# Fitting a helical minibinder to an Entamoeba kinase

The site on this cyclin-dependent kinase from Entamoeba posed a problem of mixed chemistry. Hydrophobic side chains from a helix and a nearby loop lay among charged and polar groups, so a binder had to cover greasy surface while leaving those groups either water or a suitable partner. All structures and binding effects here were model predictions, and experiments might show something different.

Target sequence: MSDIPVQKTNEPKLTLKEIIGQRYSKTGKKITDFFGVVYQAKDEKKAIPVSIKLYQQSEEDIDGIQSNCLREIAILKKLNHNNIIKMIDYYYGIEGCYIVFESCDRNLEEYIKTFAGELSLNTVQLISKQLLEAVEYLHSHRILHRDIRPSNIILSLSRTIKLTNFSLSRQVTIPIRKYTQEVANIWYRAPEIILGDQGYGTGVDIWSVGCVVAELINSKPLFSGDCKIGQLFQIFQIFGTPTEESWPGVTQMINWSNRFPKFKGKTLHSVCSRIGDQGIDLLNKMLCCYPNKRIDAKEALNHPFISFYN

Starting binder, 63 residues: MTPEERRKALKEFLEFLEKVRQMAAFAEVLIEMGKPPEEVRRHRHGVRRTLREYMEEHPELFQ

Structure prediction before any mutation:
């Protein structure tokens, strides 16, 4: 069989940006995430605003195959919920990959900064309910989001929130793939992940929701460590350093050390009192360090802080 | 501040300092575990930031 290379042609190849430009025009600023860039655009064919996520080549891509893009598309195809970002279209080819989403103007991080601690309790309850509805939907479909944080939550003009950025999401039946995820924000990461649990479950998303809800009240992150261990110590400063009594098996975890400082803990009331007694009760259940006792999304939706609203 | 309030605040600060000392000492544990130097530097930076933020929140103790 001949090994002769394919004959060259003088036909120009379109770049991914040229392919995008045949239908879409950029209208606003871009936001960089781990796997690519998201920017505002206009669909010139339909005359509607959209957001486009343009994937960047990763070191794990071989011969133009962008596995992260395909994984995100596959997950997004399964999802249809009012509080989850809608994928309108996508492109996957040798030139690269992009995903087109419904238009998004601002994220919750920007929204929190705008109000600087003046969000009403009713607004916090409304946002919390919608976030928990999105998370309950994902968990009922056996999907973990794994990157819930204010910058991945958008707010529409109708005050509807939508969960975005499924680049780190996983289907529960798929083995966890080890990535260099050290650049991802650790402030919303559950303590079991930091301690090295490889078999964690839906509780990791509940922890992240608890961090977001507290941040809605405080207008600043509840835990803002500079590294994984610093994050863990901030968590322990509030809830106390766990023991085998409070968290059976904790001292056997990969990243546990008997030399951790033994923090006594405080109360959430000392750092988040504006949320009120019902809110404190819910936050304590969502931010339970022992994952087996952490509230799930379905139960959280029935909690008085959430269910008495509306 | 009343004298009683100042004494209580000083006691709380000294207890906080002991925790900061324990967090700082954990840098040696990270070194013994073979963690990269950048991780140890981030840990030390975080400990210093924790102390600085406490002092900024309690200016009455440092005047």
């Amino acid at each position: 069989m001949s090994d002769i290379p394919v004959q060259k042609t003088n036909e120009p190849k379109l770049t991914l940006k040229e392919i995008i430009g045949q239908r879409y025009s950029k209208t606003g600023k871009k936001i960089t995430d781990f796997f690519g860039v998201v920017y505002q655009a206009k669909d010139e064919k339909k005359a509607i605003p959209v957001s486009i996520k343009l994937y960047q080549q990763s070191e794990e891509d071989i011969d133009g195959i962008q596995s992260n893009c395909l994984r995100e598309i596959a997950i997004l195809k399964k999802l249809n919920h009012n509080n989850i970002i809608k994928m309108i279209d996508y492109y996957y080819g040798i030139e690269g990959c992009y995903i087109v989403f419904e238009s998004c103007d601002r994220n919750l991080e920007e929204y929190i900064k705008t109000f600087a601690g003046e969000l009403s309790l009713n607004t916090v309850q409304l946002i919390s309910k919608q976030l928990l509805e999105a998370v309950e939907y994902l968990h009922s479909h056996r999907i973990l989001h794994r990157d819930i944080r204010p910058s991945n939550i958008i707010l529409s003009l109708s005050r509807t929130i939508k969960l975005t950025n499924f680049s780190l999401s996983r289907q529960v039946t798929i083995p966890i793939r080890k990535y260099t995820q050290e650049v991802a924000n650790i402030w919303y990461r559950a303590p079991e992940i930091i301690l090295g649990d490889q078999g964690y479950g839906t509780g990791v998303d509940i922890w992240s929701v608890g961090c977001v809800v507290a941040e809605l009240i405080n207008s600043k992150p509840l835990f803002s460590g500079d590294c994984k261990i610093g994050q863990l110590f901030q968590i322990f400063q509030i809830f106390g350093t766990p023991t085998e009594e409070s968290w059976p098996g904790v001292t056997q975890m990969i990243n546990w050390s008997n030399r951790f400082p033994k923090f006594k803990g405080k109360t959430l009331h000392s750092v988040c009192s504006r949320i009120g007694d019902q809110g404190i009760d819910l936050l304590n259940k969502m931010l339970c360090c022992y994952p087996n006792k952490r509230i799930d999304a379905k139960e959280a939706l029935n909690h008085p802080f959430i269910s008495f609203y509306n | 501040m009343t004298p009683e309030e100042r004494r209580k605040a000083l006691k709380e600060f000294l207890e906080f300092l002991e925790k900061v000392r324990q967090m700082a000492a954990f840098a040696e544990v990270l070194i013994e575990m073979g963690k990269p130097p950048e991780e140890v530097r981030r840990h030390r930076h975080g400990v210093r930031r924790t102390l600085r933020e406490y002092m900024e929140e309690h200016p009455e103790l440092f005047q």

Each variant was made from, and compared with, the best design so far, called the reference. Residues belong to the binder unless identified as the target's.

## Two helices across the hydrophobic patch

In the starting design, helix 1 laid M23 against the target's F233 and F263, and F26 against the target's I229, F233, S257, R259 and F260. E32 formed a salt bridge with target R259.

The first variant carried R42->Y and H43->D in helix 2, and was predicted to be a far worse binder. R42 had only grazed target D226 and C227, while H43 had rested on target F233. The variant could not be placed reliably. An aspartate facing a phenyl ring may have been costly to strip of water, although the two swaps were not tested separately.

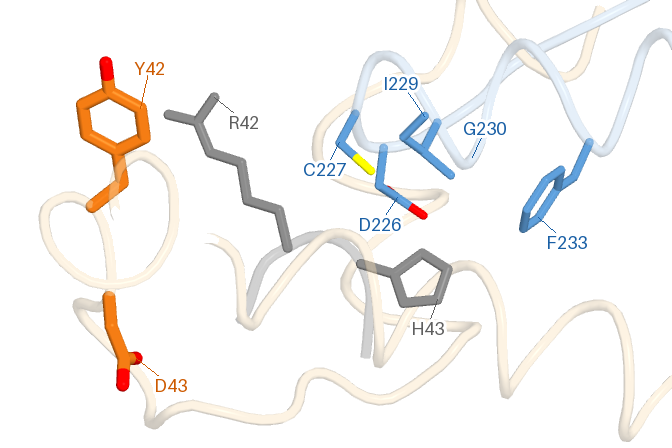
H43->D and R42->Y are overlaid on the earlier pose near target D226, C227, I229, G230 and F233, with old side chains gray, new ones orange and target residues blue. The close-ups each come from a single predicted structure, whose polar contacts are dashed; the discussion ignores those that don't recur across predictions.

For the variant with Q22->F in helix 1 and R49->G in helix 2, computed binding was far weaker than that of the reference. Q22 had lain against target P261, and R49 had formed a hydrogen bond to the backbone of target S224 and a salt bridge with target D226. No dependable pose emerged. Glycine could supply neither arginine interaction and tends to loosen helices, which offered a plausible explanation without clearing the phenylalanine.

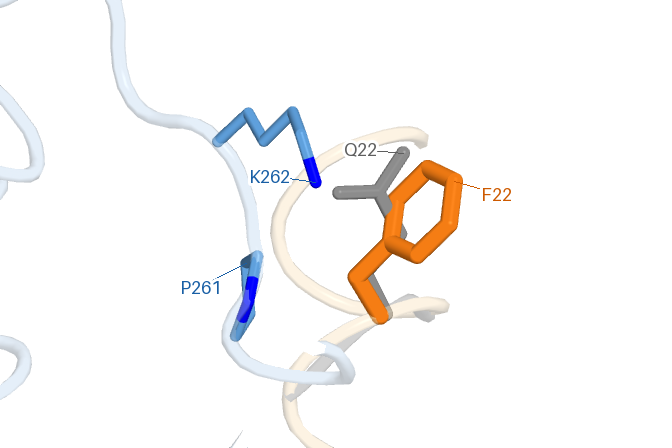
Q22->F is overlaid on the earlier pose beside target P261 and K262.

Predicted engagement of the target by the variant with M23->F and G46->H waned. M23 had nestled against the target's F233 and F263, whereas G46, in helix 2, had scarcely reached target D226. Both swaps added rigid rings that may have fitted poorly, but the new arrangement was too uncertain to tell.

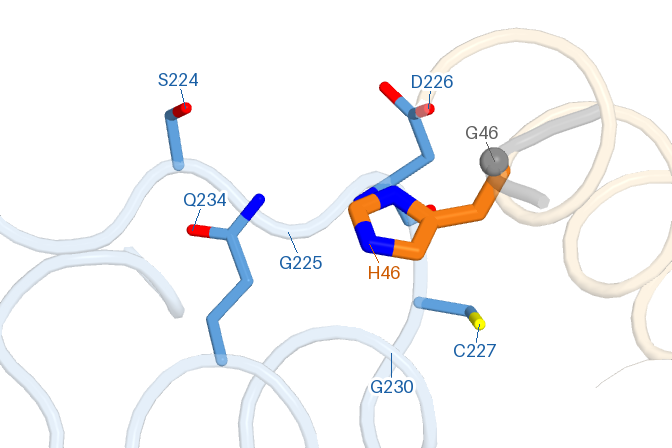
G46->H is shown with target S224, G225, D226, C227, G230 and Q234.

With G46->F alone, modelled binding was enhanced. Where glycine had offered no side chain, phenylalanine reached the target's G225, D226, G230, F233 and Q234. H45 also gained a hydrogen bond to target D226, and R49 a further one to target S224. The ring probably filled vacant space over the target's glycines, which leave room for a flat group to approach the backbone. This variant became the reference.

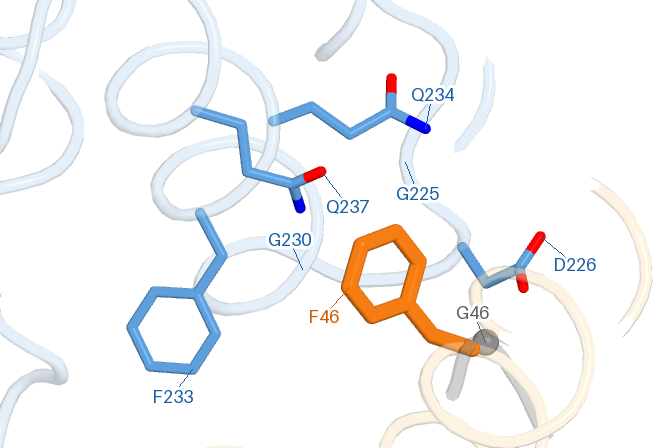
G46->F is shown among target G225, D226, G230, F233, Q234 and Q237.

The variant combining M23->S, R42->W and H45->Y was expected to be a far worse binder. In the reference, M23 had covered target F233 and F263, R42 had skimmed target V183, D226 and C227, and H45 had hydrogen-bonded to target D226. The variant had no trustworthy pose. Small, polar serine seemed a poor substitute for methionine against aromatic rings, but either bulky addition to helix 2 could also have contributed.

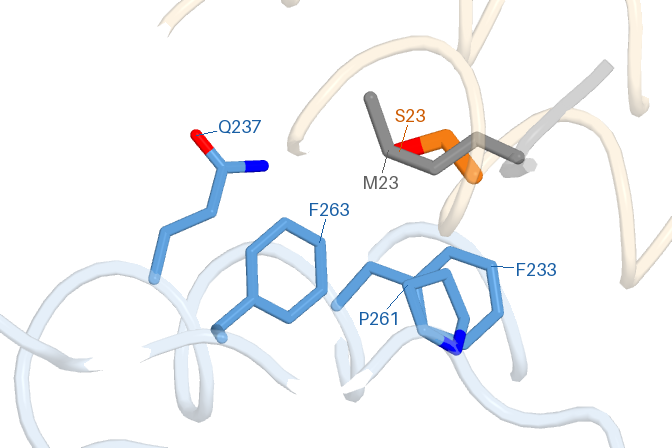
M23->S is overlaid on the earlier pose near target F233, Q237, P261 and F263.

## Helix 2 and the target's loop around D226

When E15->M, H43->F and R49->Y were assessed together, predicted binding was weaker than that of the reference. Position 15, in helix 1, made no lasting contact before or after. F43 touched target C227 and I229 as well as F233, but Y49 kept none of arginine's bonds, and F46 lost touch with target G225 and D226. The losses along this loop apparently outweighed any benefit at position 43.

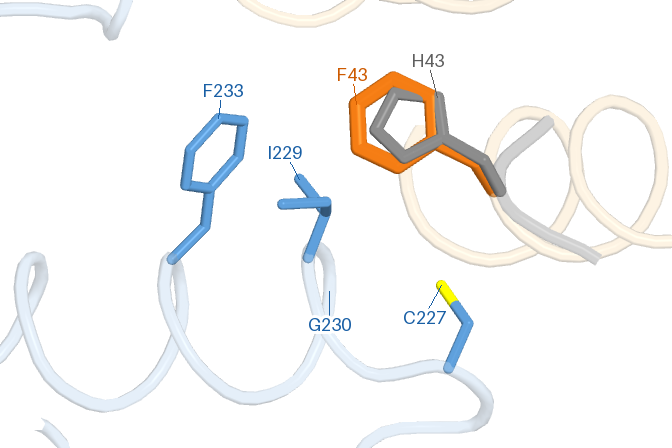
H43->F is shown with target C227, I229, G230 and F233.

Computed engagement by the R49->V variant fell sharply, and no reliable pose remained. Valine, short and uncharged, could replace neither the hydrogen bonds to target S224 nor the salt bridge to target D226. This lone swap suggested that arginine anchored helix 2, consistent with the earlier variants carrying glycine or tyrosine there.

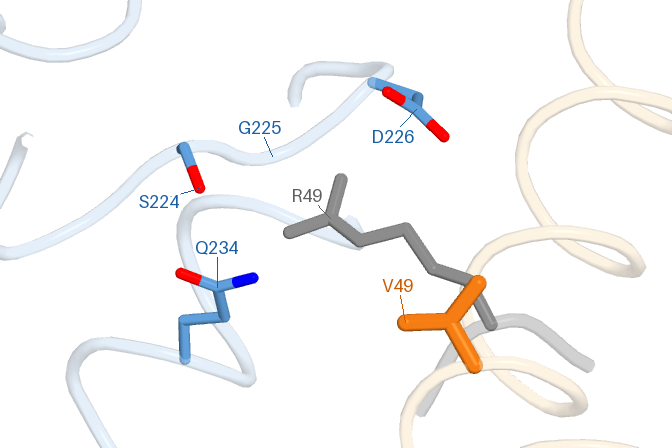
R49->V is shown with target S224, G225, D226 and Q234.

## Helix 1 and the margins of the interface

With A25->K in helix 1 and T50->S in helix 2, predicted binding was diminished. A25 had brushed target R259 and T50 had brushed target Q237, and neither replacement held a steady contact. Such marginal contacts did not explain the result.

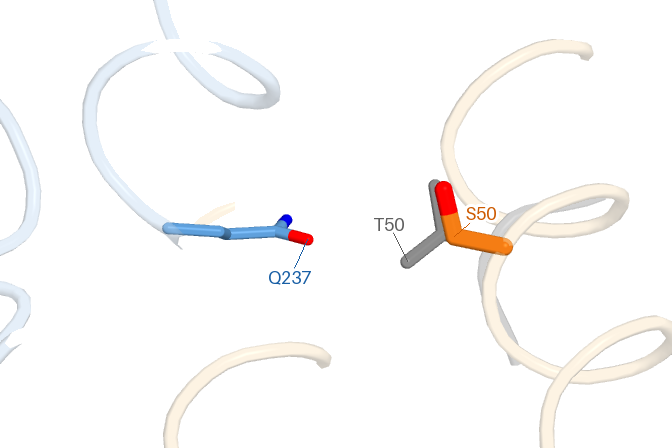
T50->S is shown beside target Q237.

Pairing F16->L with Q22->E in helix 1 gave what was predicted to be a worse binder. Neither residue at position 16 consistently met the target, and E22 lay against target P261 just as glutamine had. The contacts again left the cause open, though a smaller side chain at 16 might have disturbed the binder's own packing.

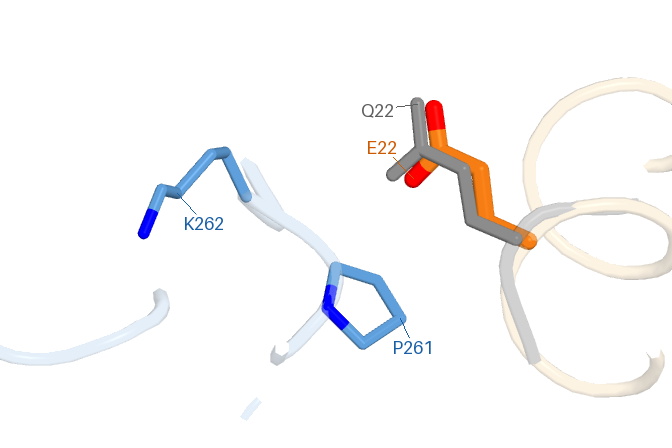
Q22->E is shown beside target P261 and K262.

For the variant with E15->D, M23->L and R42->D, modelled binding was far weaker than that of the reference. E15 had lacked a steady partner and R42 had made only glancing contact, while M23 had sat on target F233 and F263. No convincing pose was found. Branched leucine may have fitted those rings less well than flexible methionine, or D42 may have been repelled by target D226.

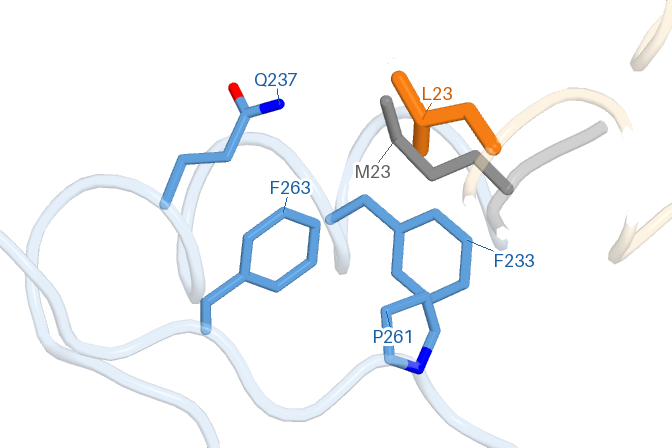
M23->L is shown with target F233, Q237, P261 and F263.

## Around the target's I229 and R259

Predicted engagement by the K35->W variant intensified. Lysine, in the loop between the binder's helices, had found no regular partner, but tryptophan lay against the target's K228, I229 and N255. R49 also settled against target D226. The broad indole ring probably extended the buried surface, and removing a positive charge near target K228 may have helped. W35 joined F46 in the reference.

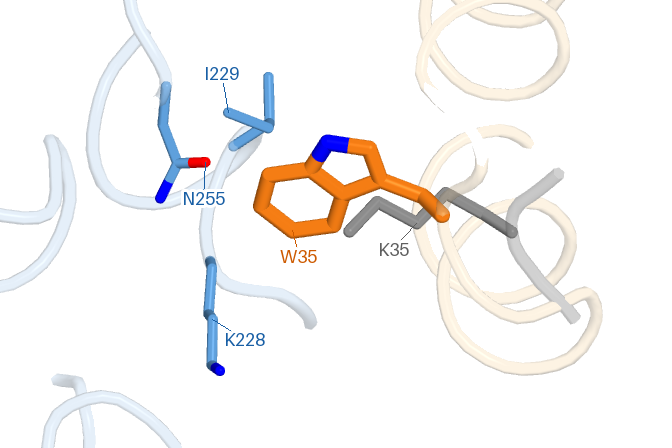
K35->W is shown with target K228, I229 and N255.

With Q22->E and H43->Y, computed binding was enhanced. E22 retained the contact with target P261, while Y43 spread beyond target F233 to C227 and I229, and M33 gained contact with target S257. The wider reach of tyrosine was a plausible cause, but this variant did not separate the swaps. Both were carried forward.

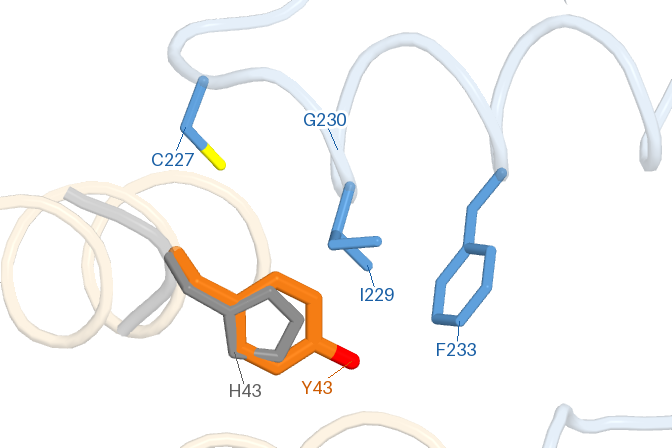
H43->Y is shown with target C227, I229, G230 and F233.

The variant with A27->V, V29->E and P59->A was expected to be a better binder. V29, in helix 1, had simply leaned on target R259. Glutamate kept that contact, added a salt bridge to it, and both touched and hydrogen-bonded to target S257. Positions 27 in helix 1 and 59 in helix 2 had no steady target contact in either design. Charge pairing offered the most visible explanation, although effects on the binder's fold could not be excluded. All three swaps entered the reference.

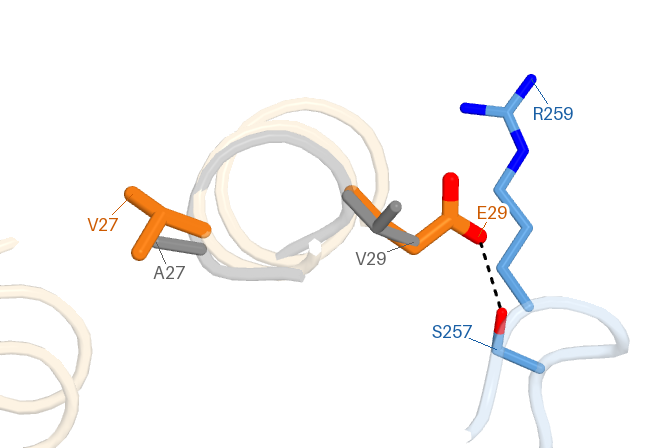
V29->E and A27->V are shown with target S257 and R259.

When Y43->L was assessed alone, predicted binding was far weaker than that of the reference. Leucine touched the same target residues, C227, I229 and F233, so the identity of its partners did not explain the drop. Elsewhere, E29 lost its hold on target S257 and M33 lost target N255, although H45 bonded to target D226 and F46 reached target G225. Tyrosine's shape may have seated the binder so that helix 1 could meet its partners. Y43 stayed.

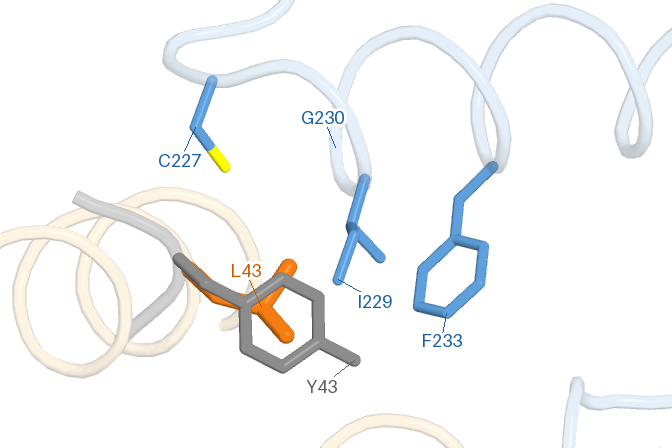
Y43->L is shown with target C227, I229, G230 and F233.

Modelled engagement by the E29->W variant waned. Tryptophan still touched target S257 and R259, but without the hydrogen bond or salt bridge. L30 also lost target I229, and M33 lost target N255 and S257. Bulk apparently could not replace polar complementarity here, and E29 was retained.

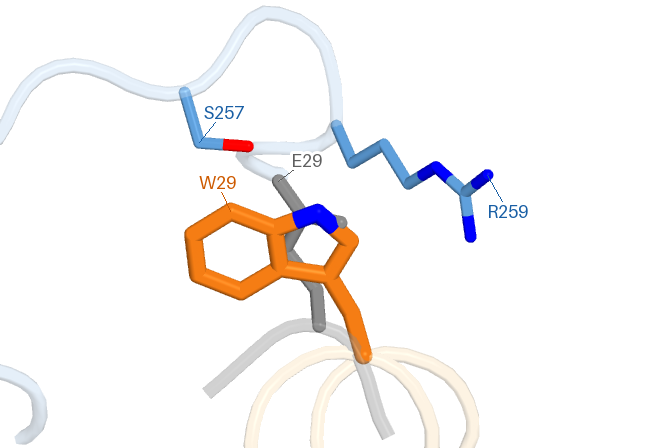
E29->W is shown with target S257 and R259.

## The whole interface

The best design carried Q22->E, A27->V, V29->E, K35->W, H43->Y, G46->F and P59->A. It was predicted to bind far better than the starting design, with a confidently modelled interface.

Final sequence: MTPEERRKALKEFLEFLEKVREMAAFVEELIEMGWPPEEVRRYRHFVRRTLREYMEEHAELFQ

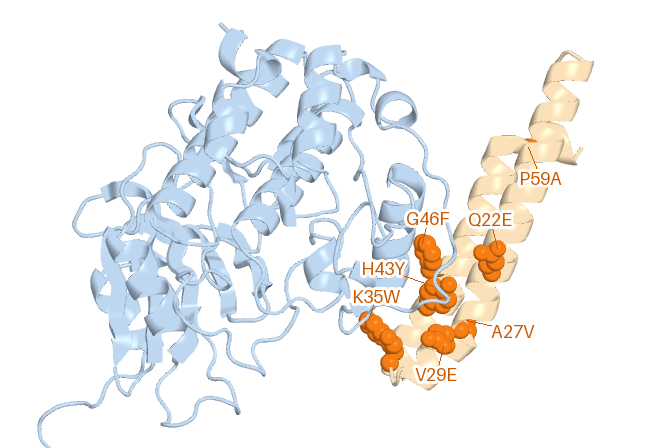
The final complex is shown with the target pale blue, the binder pale orange and side chains that differ from the start as orange spheres.

The predictions favored a binder that covered the target's I229 and F233 and their surroundings with aromatic side chains: F26 on helix 1, W35 in the loop, and Y43 and F46 on helix 2. Flexible M23 spanned target F233 and F263, and every variant replacing it fared worse, though always alongside other swaps. Around this patch, the predictions favored complementary charges, with R49 holding target S224 and D226, and E29 and E32 pairing with target R259. They argued against giving up the arginine at 49, reducing the tyrosine at 43 to leucine, or trading the glutamate at 29 for a bulky ring. Added aromatic bulk was best placed where it covered unused surface without displacing a salt bridge.